# Substitutions in a minibinder against a Rhodoferax DUF4124 protein

The target is a DUF4124 domain-containing protein from Rhodoferax sp. TS-BS-61-7, and the sequence used here may represent just one domain. Its binding site is a broad, mostly helical surface mixing nonpolar, polar and charged side chains.

Target sequence: MQHYDAESMRIQREFGQKLPNPDSTEQKQSWAKSLQSAMALAAKNAEACVAQANKATQPQRMAAQQGCAEQSHRAAEELARRYRGRTLTTAEQAAYRDEETQLLDARQACMVRALQAGKP

The binder has 91 residues and meets this surface with three helices.

Starting binder: DDDDFEELKEELEEEVRDAIFELSFISDPEEFVDAIFDLVKEAIERFLDVDDDNFEEILDFVVKIYNILFKFFLRQFGLDDDDYFIRRRRR

Predicted starting complex, target first:
Amino acid sequence: MQHYDAESMRIQREFGQKLPNPDSTEQKQSWAKSLQSAMALAAKNAEACVAQANKATQPQRMAAQQGCAEQSHRAAEELARRYRGRTLTTAEQAAYRDEETQLLDARQACMVRALQAGKP
Amino acid sequence: DDDDFEELKEELEEEVRDAIFELSFISDPEEFVDAIFDLVKEAIERFLDVDDDNFEEILDFVVKIYNILFKFFLRQFGLDDDDYFIRRRRR
Repeated sequence: MQHYDAESMRIQREFGQKLPNPDSTEQKQSWAKSLQSAMALAAKNAEACVAQANKATQPQRMAAQQGCAEQSHRAAEELARRYRGRTLTTAEQAAYRDEETQLLDARQACMVRALQAGKP
Repeated sequence: DDDDFEELKEELEEEVRDAIFELSFISDPEEFVDAIFDLVKEAIERFLDVDDDNFEEILDFVVKIYNILFKFFLRQFGLDDDDYFIRRRRR
């Protein structure tokens, strides 16, 4: 898990040291494809870390993940219903974004609480 | 040129915010990570379409959104970017 920060820093350093010639379409495309491939590998490594952590984690964590996701989904559906089919003013858009942020924070708190409750 | 680049950055920041909320519905870690990469890949492609020479800024921005998305991913599955949550299992 902690290695995803190290991988992104390595990618940033490596690709920042080999910027393409701005006059070469071939170099720009090659640079971008290589960057996509490097980030795809980093994403695959992060997925492998999550899969390993899930295997090593007590069944309680997997149940918490599903329960917190379901709770978040229901809250998100209700939020969407309140704003469905409306053209929002700038203030209403900001309020909607604030409520979305609150839902994301609530899901994180749900996970922390569920994992603490499962400790023997 | 610089205006187009900054406009794309603003658009992508908004799209990342929208994507984070939509990703919150995903309970499968593999599906979540696939969605993160699809978004990062699209961002890279769109920056190239702007035909801008600000490759260092493109790189910095792409890495920034990747880190934001993966931090969110870890938090949504109870796996914070510091091992603190995983090792302690008290939160």

Every structure and binding outcome here is a computational prediction, not a measurement. Each candidate carries substitutions in the binder and is compared with the running best, initially the starting design.

## Helix 2 and the C-terminal region

Does p.Leu79Phe/p.Ile86Pro reduce binding to the target?

Result: No, predicted binding holds, and the starting design stays. In the loop after helix 3, Phe79 keeps leucine's contacts with target Val50 and Arg61 and adds Ala53. Pro86 only grazes target Gln2, where isoleucine had no steady partner. The added contact brings no evident benefit.

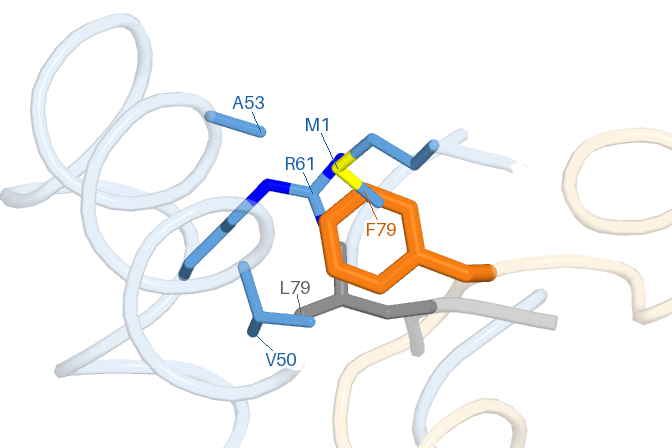
Close-up of p.Leu79Phe, with the old side chain gray, the new one orange and target Met1, Val50, Ala53 and Arg61 blue. Only one of the repeated predictions is pictured each time, with dashes for its possible hydrogen bonds; the text goes by what most predictions agree on, which may be fewer bonds.

Can you tell whether p.Phe37Ile/p.Phe77His damages the interface?

Result: No, it likely benefits predicted binding, and this becomes the running best. On helix 2, Ile37 trades phenylalanine's contact with target Met39 for Ala43 and Lys44, keeping Ala40. Binder Asp34 gains a salt bridge to that lysine. On helix 3, His77 only brushes target Asn54 and Gln65, whereas phenylalanine rested against Gln65 and made a backbone hydrogen bond to it. The smaller isoleucine may seat helix 2 better, but the substitutions cannot be credited separately.

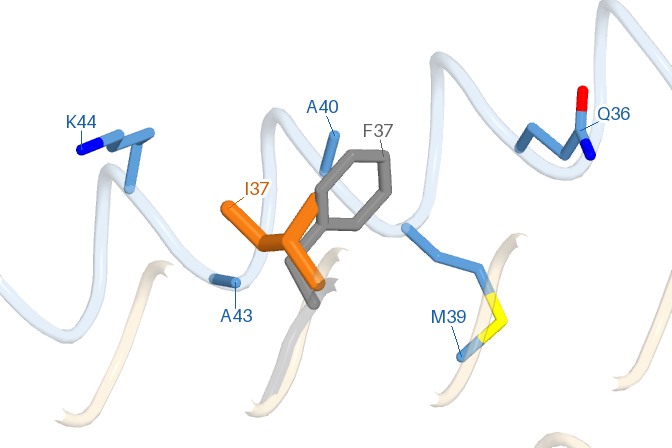
Close-up of p.Phe37Ile with target Gln36, Met39, Ala40, Ala43 and Lys44.

## Along helix 3

Could p.Tyr66Gln/p.Leu79Phe give the binder a tighter hold?

Result: No, the modelled hold stays similar, and neither is kept. Binder Tyr66 spans target Tyr4, Ser8, Met39, Ala42 and Ala43. Glutamine covers less, lying against Met39, but hydrogen-bonds to its backbone and to Tyr4. Binder Phe79 adds target Ala53 and Asn54 to Val50. These gains may simply offset the lost ring.

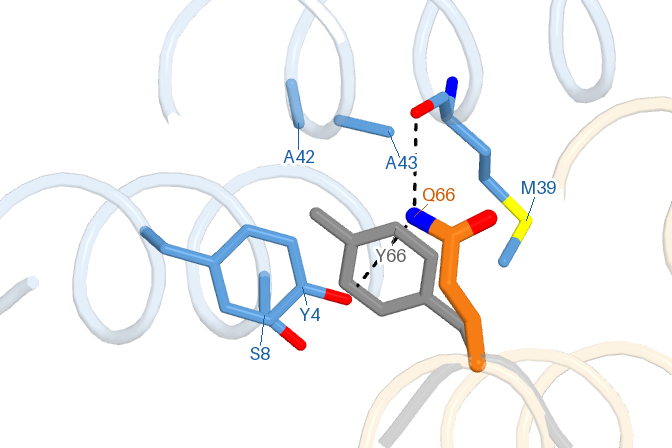
Close-up of p.Tyr66Gln with target Tyr4, Ser8, Met39, Ala42 and Ala43.

Does the p.Asp53Asn/p.Leu59Tyr variant bind more tightly than the running best?

Result: No, about as tightly in the prediction, so the running best stands. Tyr59 keeps leucine's contacts with target Phe15, Trp31 and Leu35, exchanging Gln12 for Ile11 and Gly16. Binder loop residue 53 remains at the fringe, near target Pro22. The hydrophobic patch seems to accommodate a ring without rewarding it.

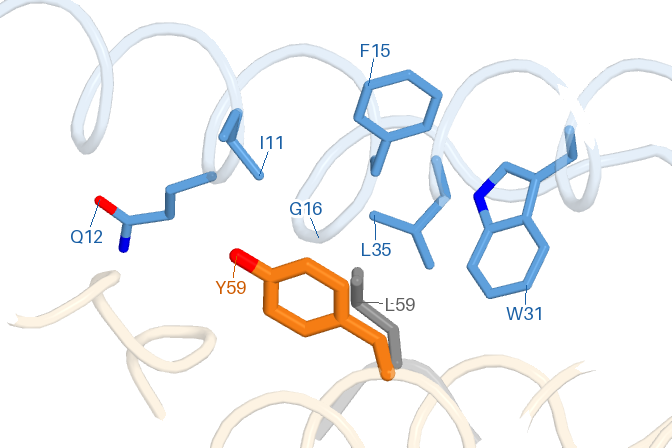
Close-up of p.Leu59Tyr with target Ile11, Gln12, Phe15, Gly16, Trp31 and Leu35.

In your view, does p.Tyr66Gln/p.Gly78Ala make the binder stick better?

Result: Yes, it improves predicted binding, and both carry forward. Binder Gln66 again swaps tyrosine's broad coverage for hydrogen bonds to target Tyr4 and the Met39 backbone. Gly78 hardly reached the target, but alanine settles against target Val50, and binder His77 gains a backbone hydrogen bond to target Asn54. Alanine also favors helices more than glycine does. Since Gln66 gave no gain with its earlier partner, Ala78 is a plausible contributor, though untested alone.

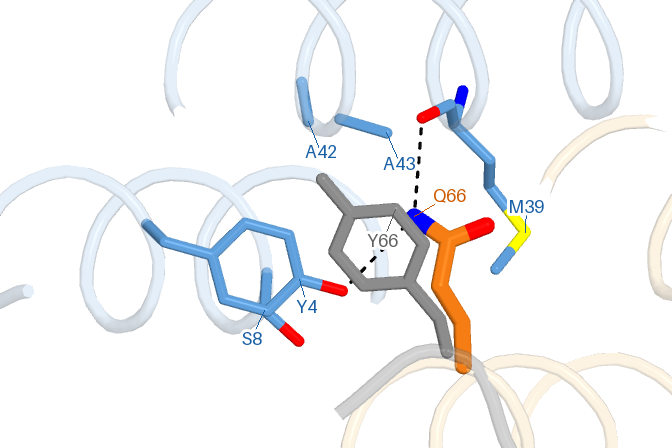
Close-up of p.Tyr66Gln with target Tyr4, Ser8, Met39, Ala42 and Ala43.

Does p.Phe70Asp/p.Ala78Gly weaken binding?

Result: Yes, predicted binding falls sharply, and the pair is dropped. Phe70 lies against target Tyr4, Ala43 and Ala46. Aspartate instead hydrogen-bonds to target Ser8 and the Glu7 backbone, Gly78 loses target Val50, and the binder shifts position. A small, charged side chain is probably a poor replacement for a ring on this nonpolar patch, although the glycine may share the cost.

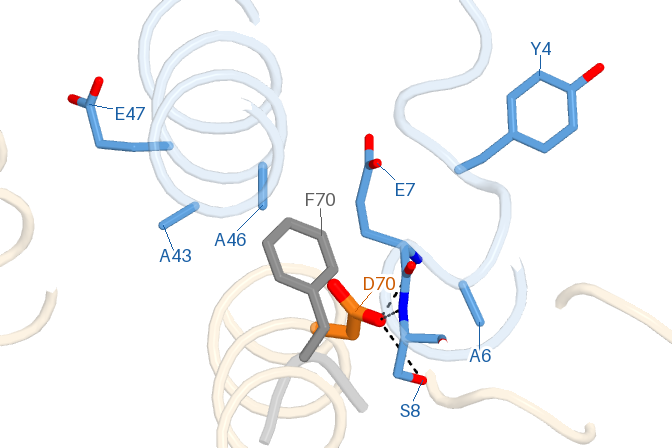
Close-up of p.Phe70Asp with target Tyr4, Glu7, Ser8, Ala43 and Ala46.

## Helix 2 and its neighbors on helix 3

Would you say p.Ile44Pro/p.Phe55Arg damages the interface?

Result: Yes, predicted binding likely suffers, so neither is kept. Phe55, early in helix 3, nestles among target Pro20, Pro22, Lys28 and Trp31. Arginine retains the prolines and hydrogen-bonds to the Pro20 backbone, but loses the other two. Pro44 preserves isoleucine's contacts with target Ala32, Leu35 and Gln36, yet proline lacks the backbone NH that a helix needs. Lost aromatic packing and a strained helix 2 are both possible causes.

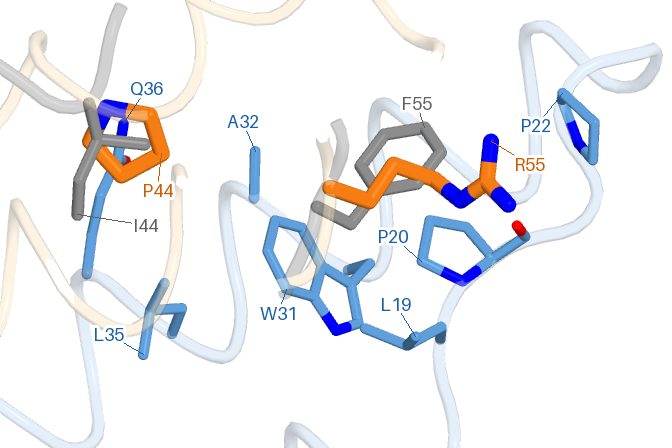
Close-up of p.Phe55Arg and p.Ile44Pro with target Pro20, Pro22, Trp31, Ala32, Leu35 and Gln36.

Could p.Leu48Glu/p.Leu79Met tighten the binder's grip?

Result: No, the expected grip is similar, and the running best remains. Glu48 touches target Ala32 as leucine did, while Met79 rests more fully against target Arg61. Both positions lie toward the edge of the interface, which may explain their tolerance.

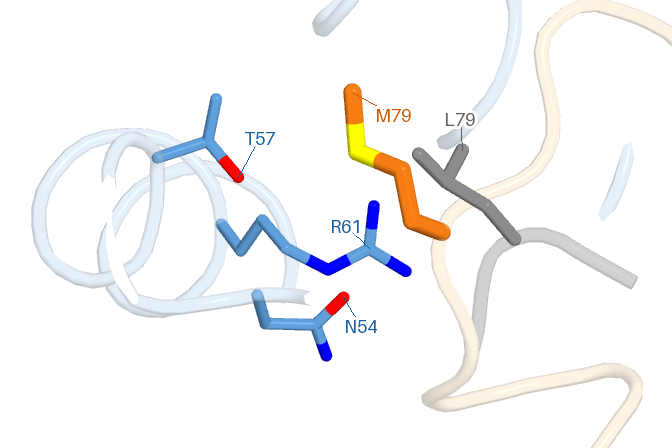
Close-up of p.Leu79Met with target Asn54, Thr57 and Arg61.

Does p.Glu30Arg/p.Leu59Ser bind more tightly than the running best?

Result: No, it is predicted to bind about as tightly and is set aside. Arg30 removes a like-charge pairing with target Glu47 but scarcely touches that residue. Ser59 keeps target Phe15 and Trp31 while losing Gln12 and Leu35. Either the effects cancel or, as the earlier tyrosine also suggests, position 59 is permissive.

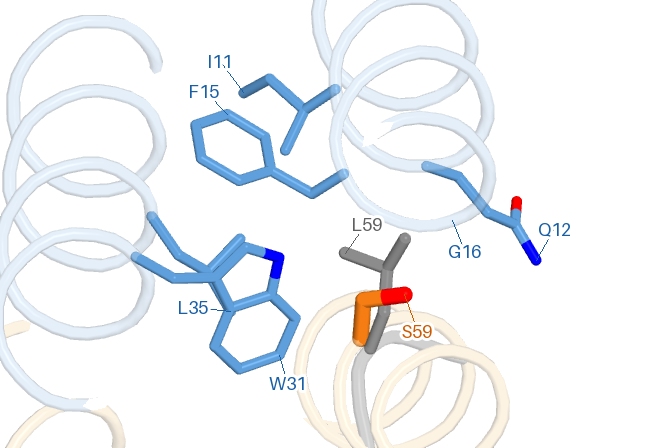
Close-up of p.Leu59Ser with target Gln12, Phe15, Trp31 and Leu35.

## Helix 1 and positions across the site

What do you think: does p.Phe21His/p.Asn67His make the binder stick better?

Result: No, predicted binding worsens, and both are discarded. On helix 1, Phe21 fits against target Ala76, Glu100, Leu103 and Leu104, whereas the smaller, more polar histidine only skims Ala76. On helix 3, His67 loses asparagine's hydrogen bonds to target Tyr4 and Ser8. Either loss could be responsible.

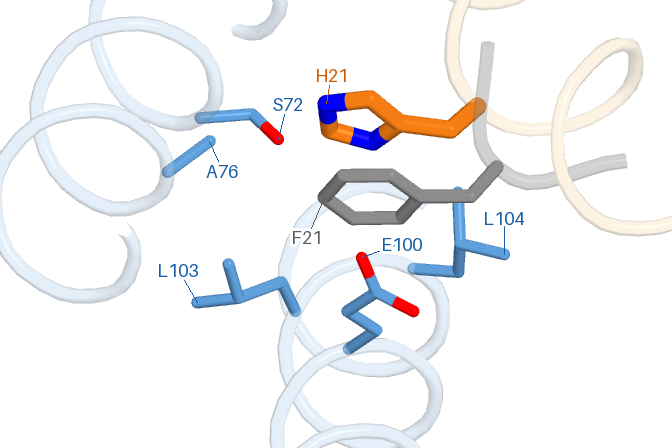
Close-up of p.Phe21His with target Ser72, Ala76, Glu100, Leu103 and Leu104.

Does p.Phe21Glu/p.His77Asn reduce binding?

Result: Yes, it reduces computed binding and is not kept. Glu21 gives up phenylalanine's packing, just grazing target Leu104. A negative charge probably sits poorly beside leucines and target Glu100. Binder Asn77 also loses histidine's backbone hydrogen bond to target Asn54, and binder Ala78 leaves target Val50.

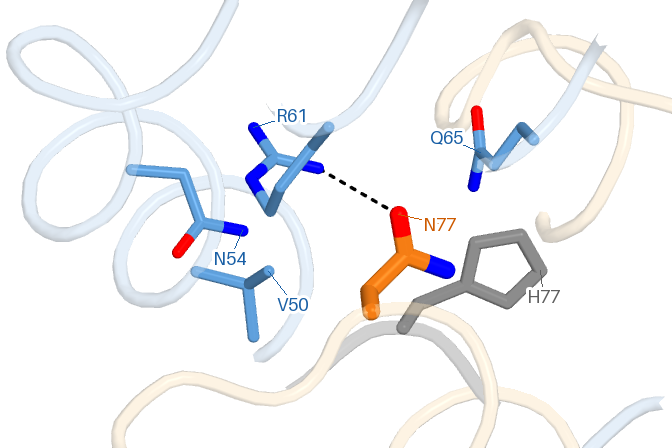
Close-up of p.His77Asn with target Val50, Asn54, Arg61 and Gln65.

Can you judge whether p.Phe21Trp/p.Val63Ala harms the interface?

Result: Yes, modelled binding likely suffers, and the running best stands. Trp21 reaches the same target residues as phenylalanine, so its contacts do not explain the decline. On helix 3, Ala63 touches target Gln12 instead of Met39, and binder Asp60 loses its hydrogen bond to Gln12. The larger ring may fit less well, or the missing valine may matter.

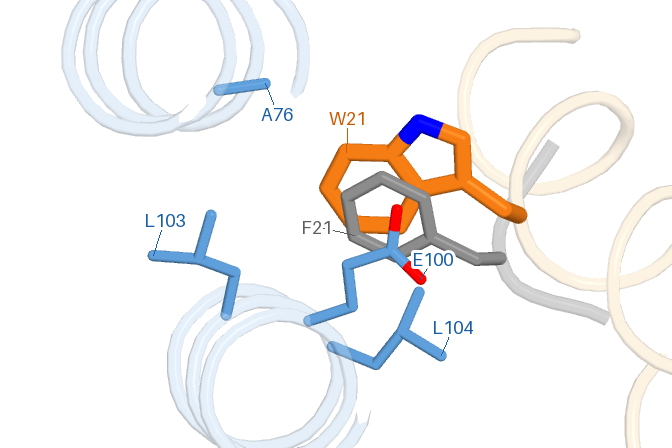
Close-up of p.Phe21Trp with target Ala76, Glu100, Leu103 and Leu104.

Could p.Ser24Asp/p.Lys41Ala give a tighter hold?

Result: No, the predicted hold is looser, so the pair is dropped. Asp24 replaces serine's backbone hydrogen bond to target Arg107 with a salt bridge and also hydrogen-bonds to target Ser72. Ala41 still touches target Gln36 but lacks lysine's backbone hydrogen bond to it, and binder Phe25 loses target Ala76. The salt bridge may not repay the cost of taking its charges out of water.

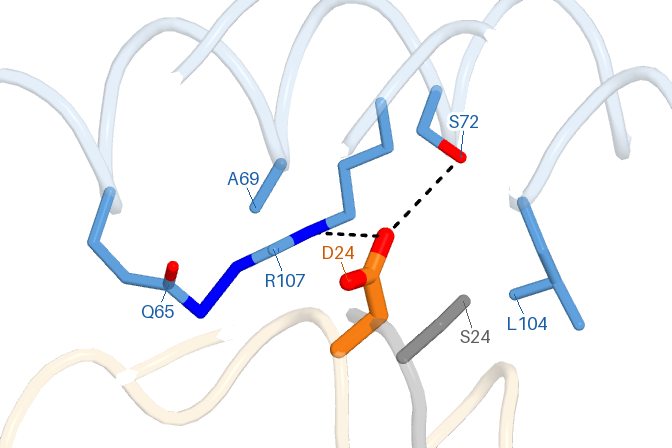
Close-up of p.Ser24Asp with target Gln65, Ala69, Ser72, Leu104 and Arg107.

## Helix 2 and the flanking helices

Does the p.Val40Tyr/p.Lys41Leu variant bind more tightly than the running best?

Result: No, far less tightly in the prediction, and it is discarded. Tyr40 still meets target Met39, and Leu41 keeps lysine's contacts with target Gln36, so the direct contacts explain little. Binder Val63 loses target Met39, and binder Asn67 loses its hydrogen bond to target Tyr4. Perhaps the bulky tyrosine crowds helix 3.

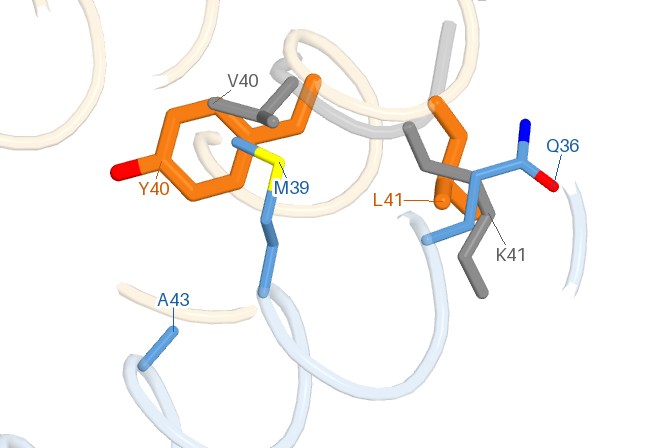
Close-up of p.Lys41Leu and p.Val40Tyr with target Gln36, Met39 and Ala43.

As you see it, does p.Asp34Val/p.Asp52Ser make the binder stick better?

Result: No, predicted binding stays roughly where it was, as does the running best. Val34 gives up both aspartate's salt bridge with target Lys44 and its unfavorable proximity to target Glu47, effects that may cancel. Binder loop position 52 has no steady target partner with either residue.

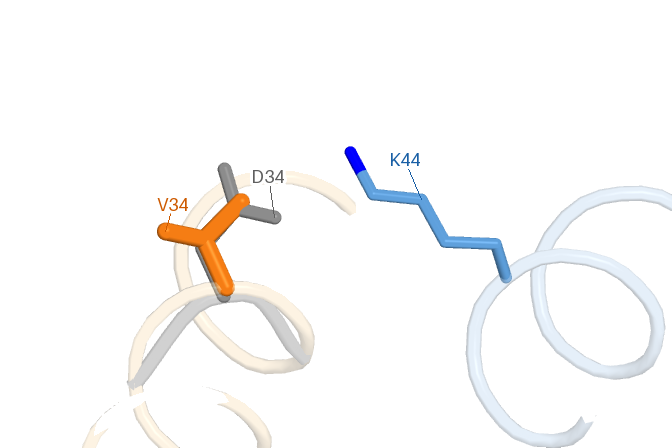
Close-up of p.Asp34Val with target Lys44.

Does p.Phe25Glu/p.Ser27Asp reduce binding?

Result: Yes, expected binding declines, and neither is kept. Phe25 on helix 1 covers target Ser72, His73 and Ala76, while glutamate offers only a hydrogen bond to His73. In the following loop, Asp27 exchanges serine's contact with target Gln65 for a salt bridge to target Arg107. Binder Phe21 also loses target Leu103. The polar links apparently fail to replace the packing.

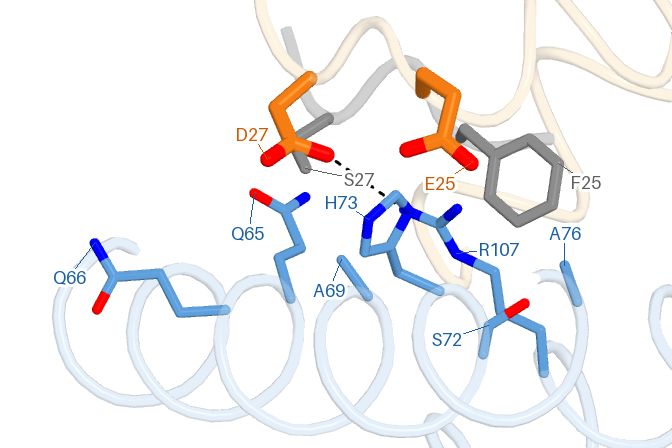
Close-up of p.Phe25Glu and p.Ser27Asp with target Gln65, Ser72, His73, Ala76 and Arg107.

Would you expect p.Lys41Arg/p.Gln66Phe to damage the interface?

Result: No, it likely benefits predicted binding, and it becomes the running best. Binder Phe66 surrenders glutamine's hydrogen bonds but lies against target Ala43 as well as Met39. Arg41 stays against target Gln36 without lysine's backbone hydrogen bond. A ring with no hydroxyl to satisfy may suit this nonpolar spot, given that glutamine could stand in for tyrosine, but arginine may contribute too.

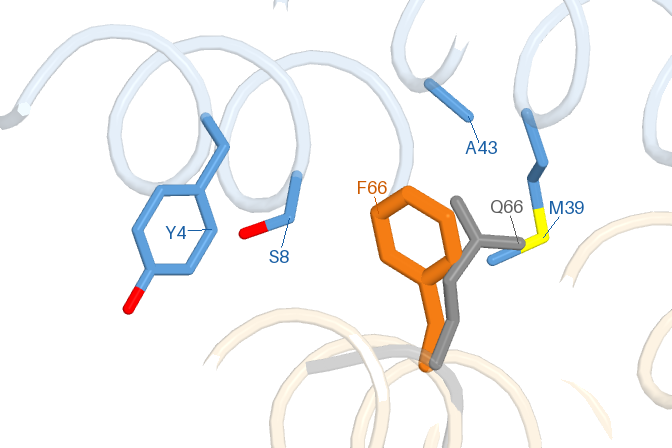
Close-up of p.Gln66Phe with target Tyr4, Ser8, Met39 and Ala43.

Could p.Pro29Lys/p.Phe55Met give the binder a tighter hold?

Result: No, the computed hold is much looser, and the running best stays. Met55 keeps target Pro20, Lys28 and Trp31 but loses Pro22. Lys29 reaches target Val50, where proline made only glancing contacts nearby, while binder Ser27 loses its links to target Gln65. A flexible chain may replace the flat ring poorly, and removing proline may loosen the start of helix 2.

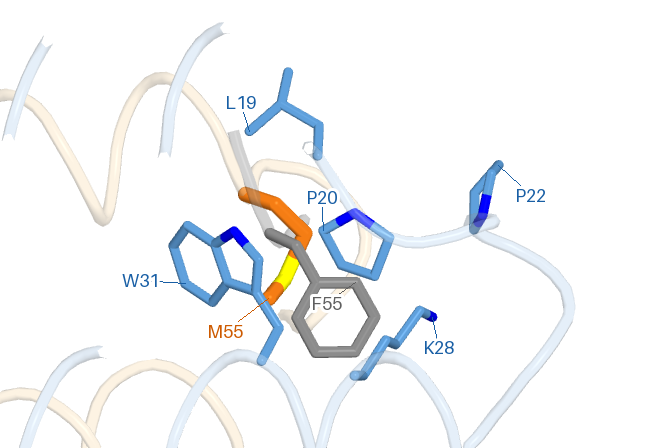
Close-up of p.Phe55Met with target Leu19, Pro20, Pro22, Lys28 and Trp31.

## The whole interface

The overall best differs from the start by p.Phe37Ile/p.Lys41Arg/p.Tyr66Phe/p.Phe77His/p.Gly78Ala. Its predicted binding is far better, and its interface is modelled with confidence.

Final binder: DDDDFEELKEELEEEVRDAIFELSFISDPEEFVDAIIDLVREAIERFLDVDDDNFEEILDFVVKIFNILFKFFLRQHALDDDDYFIRRRRR

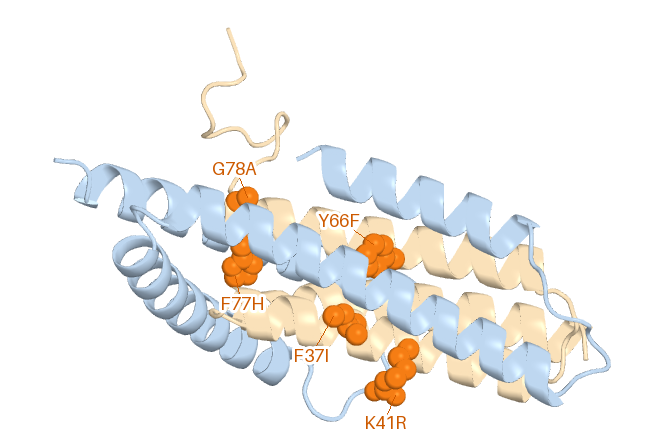
The final complex, with the target pale blue, the binder pale orange and side chains that differ from the start as orange spheres.

What does this target want? Because substitutions came in pairs, preferences at single positions are inferences. The predictions favor phenylalanines spread across the site: binder Phe21 against target Leu103 and Leu104, Phe25 against His73 and Ala76, Phe55 against Pro20, Pro22 and Trp31, Phe66 against Met39 and Ala43, and Phe70 against Tyr4 and Ala46.

Around them, they favor compact nonpolar residues at binder positions 37, 40, 44, 63 and 78, a long basic side chain at 41, and hydrogen bonding from Ser24, Ser27, Asn67 and His77. Binder positions 30, 34, 48, 59 and 79 appear tolerant.

They disfavor trading the rings for charged or flexible side chains, adding bulk at binder position 40, putting proline within helix 2 or removing it at 29, and adding aspartates opposite target Arg107 at the expense of existing contacts.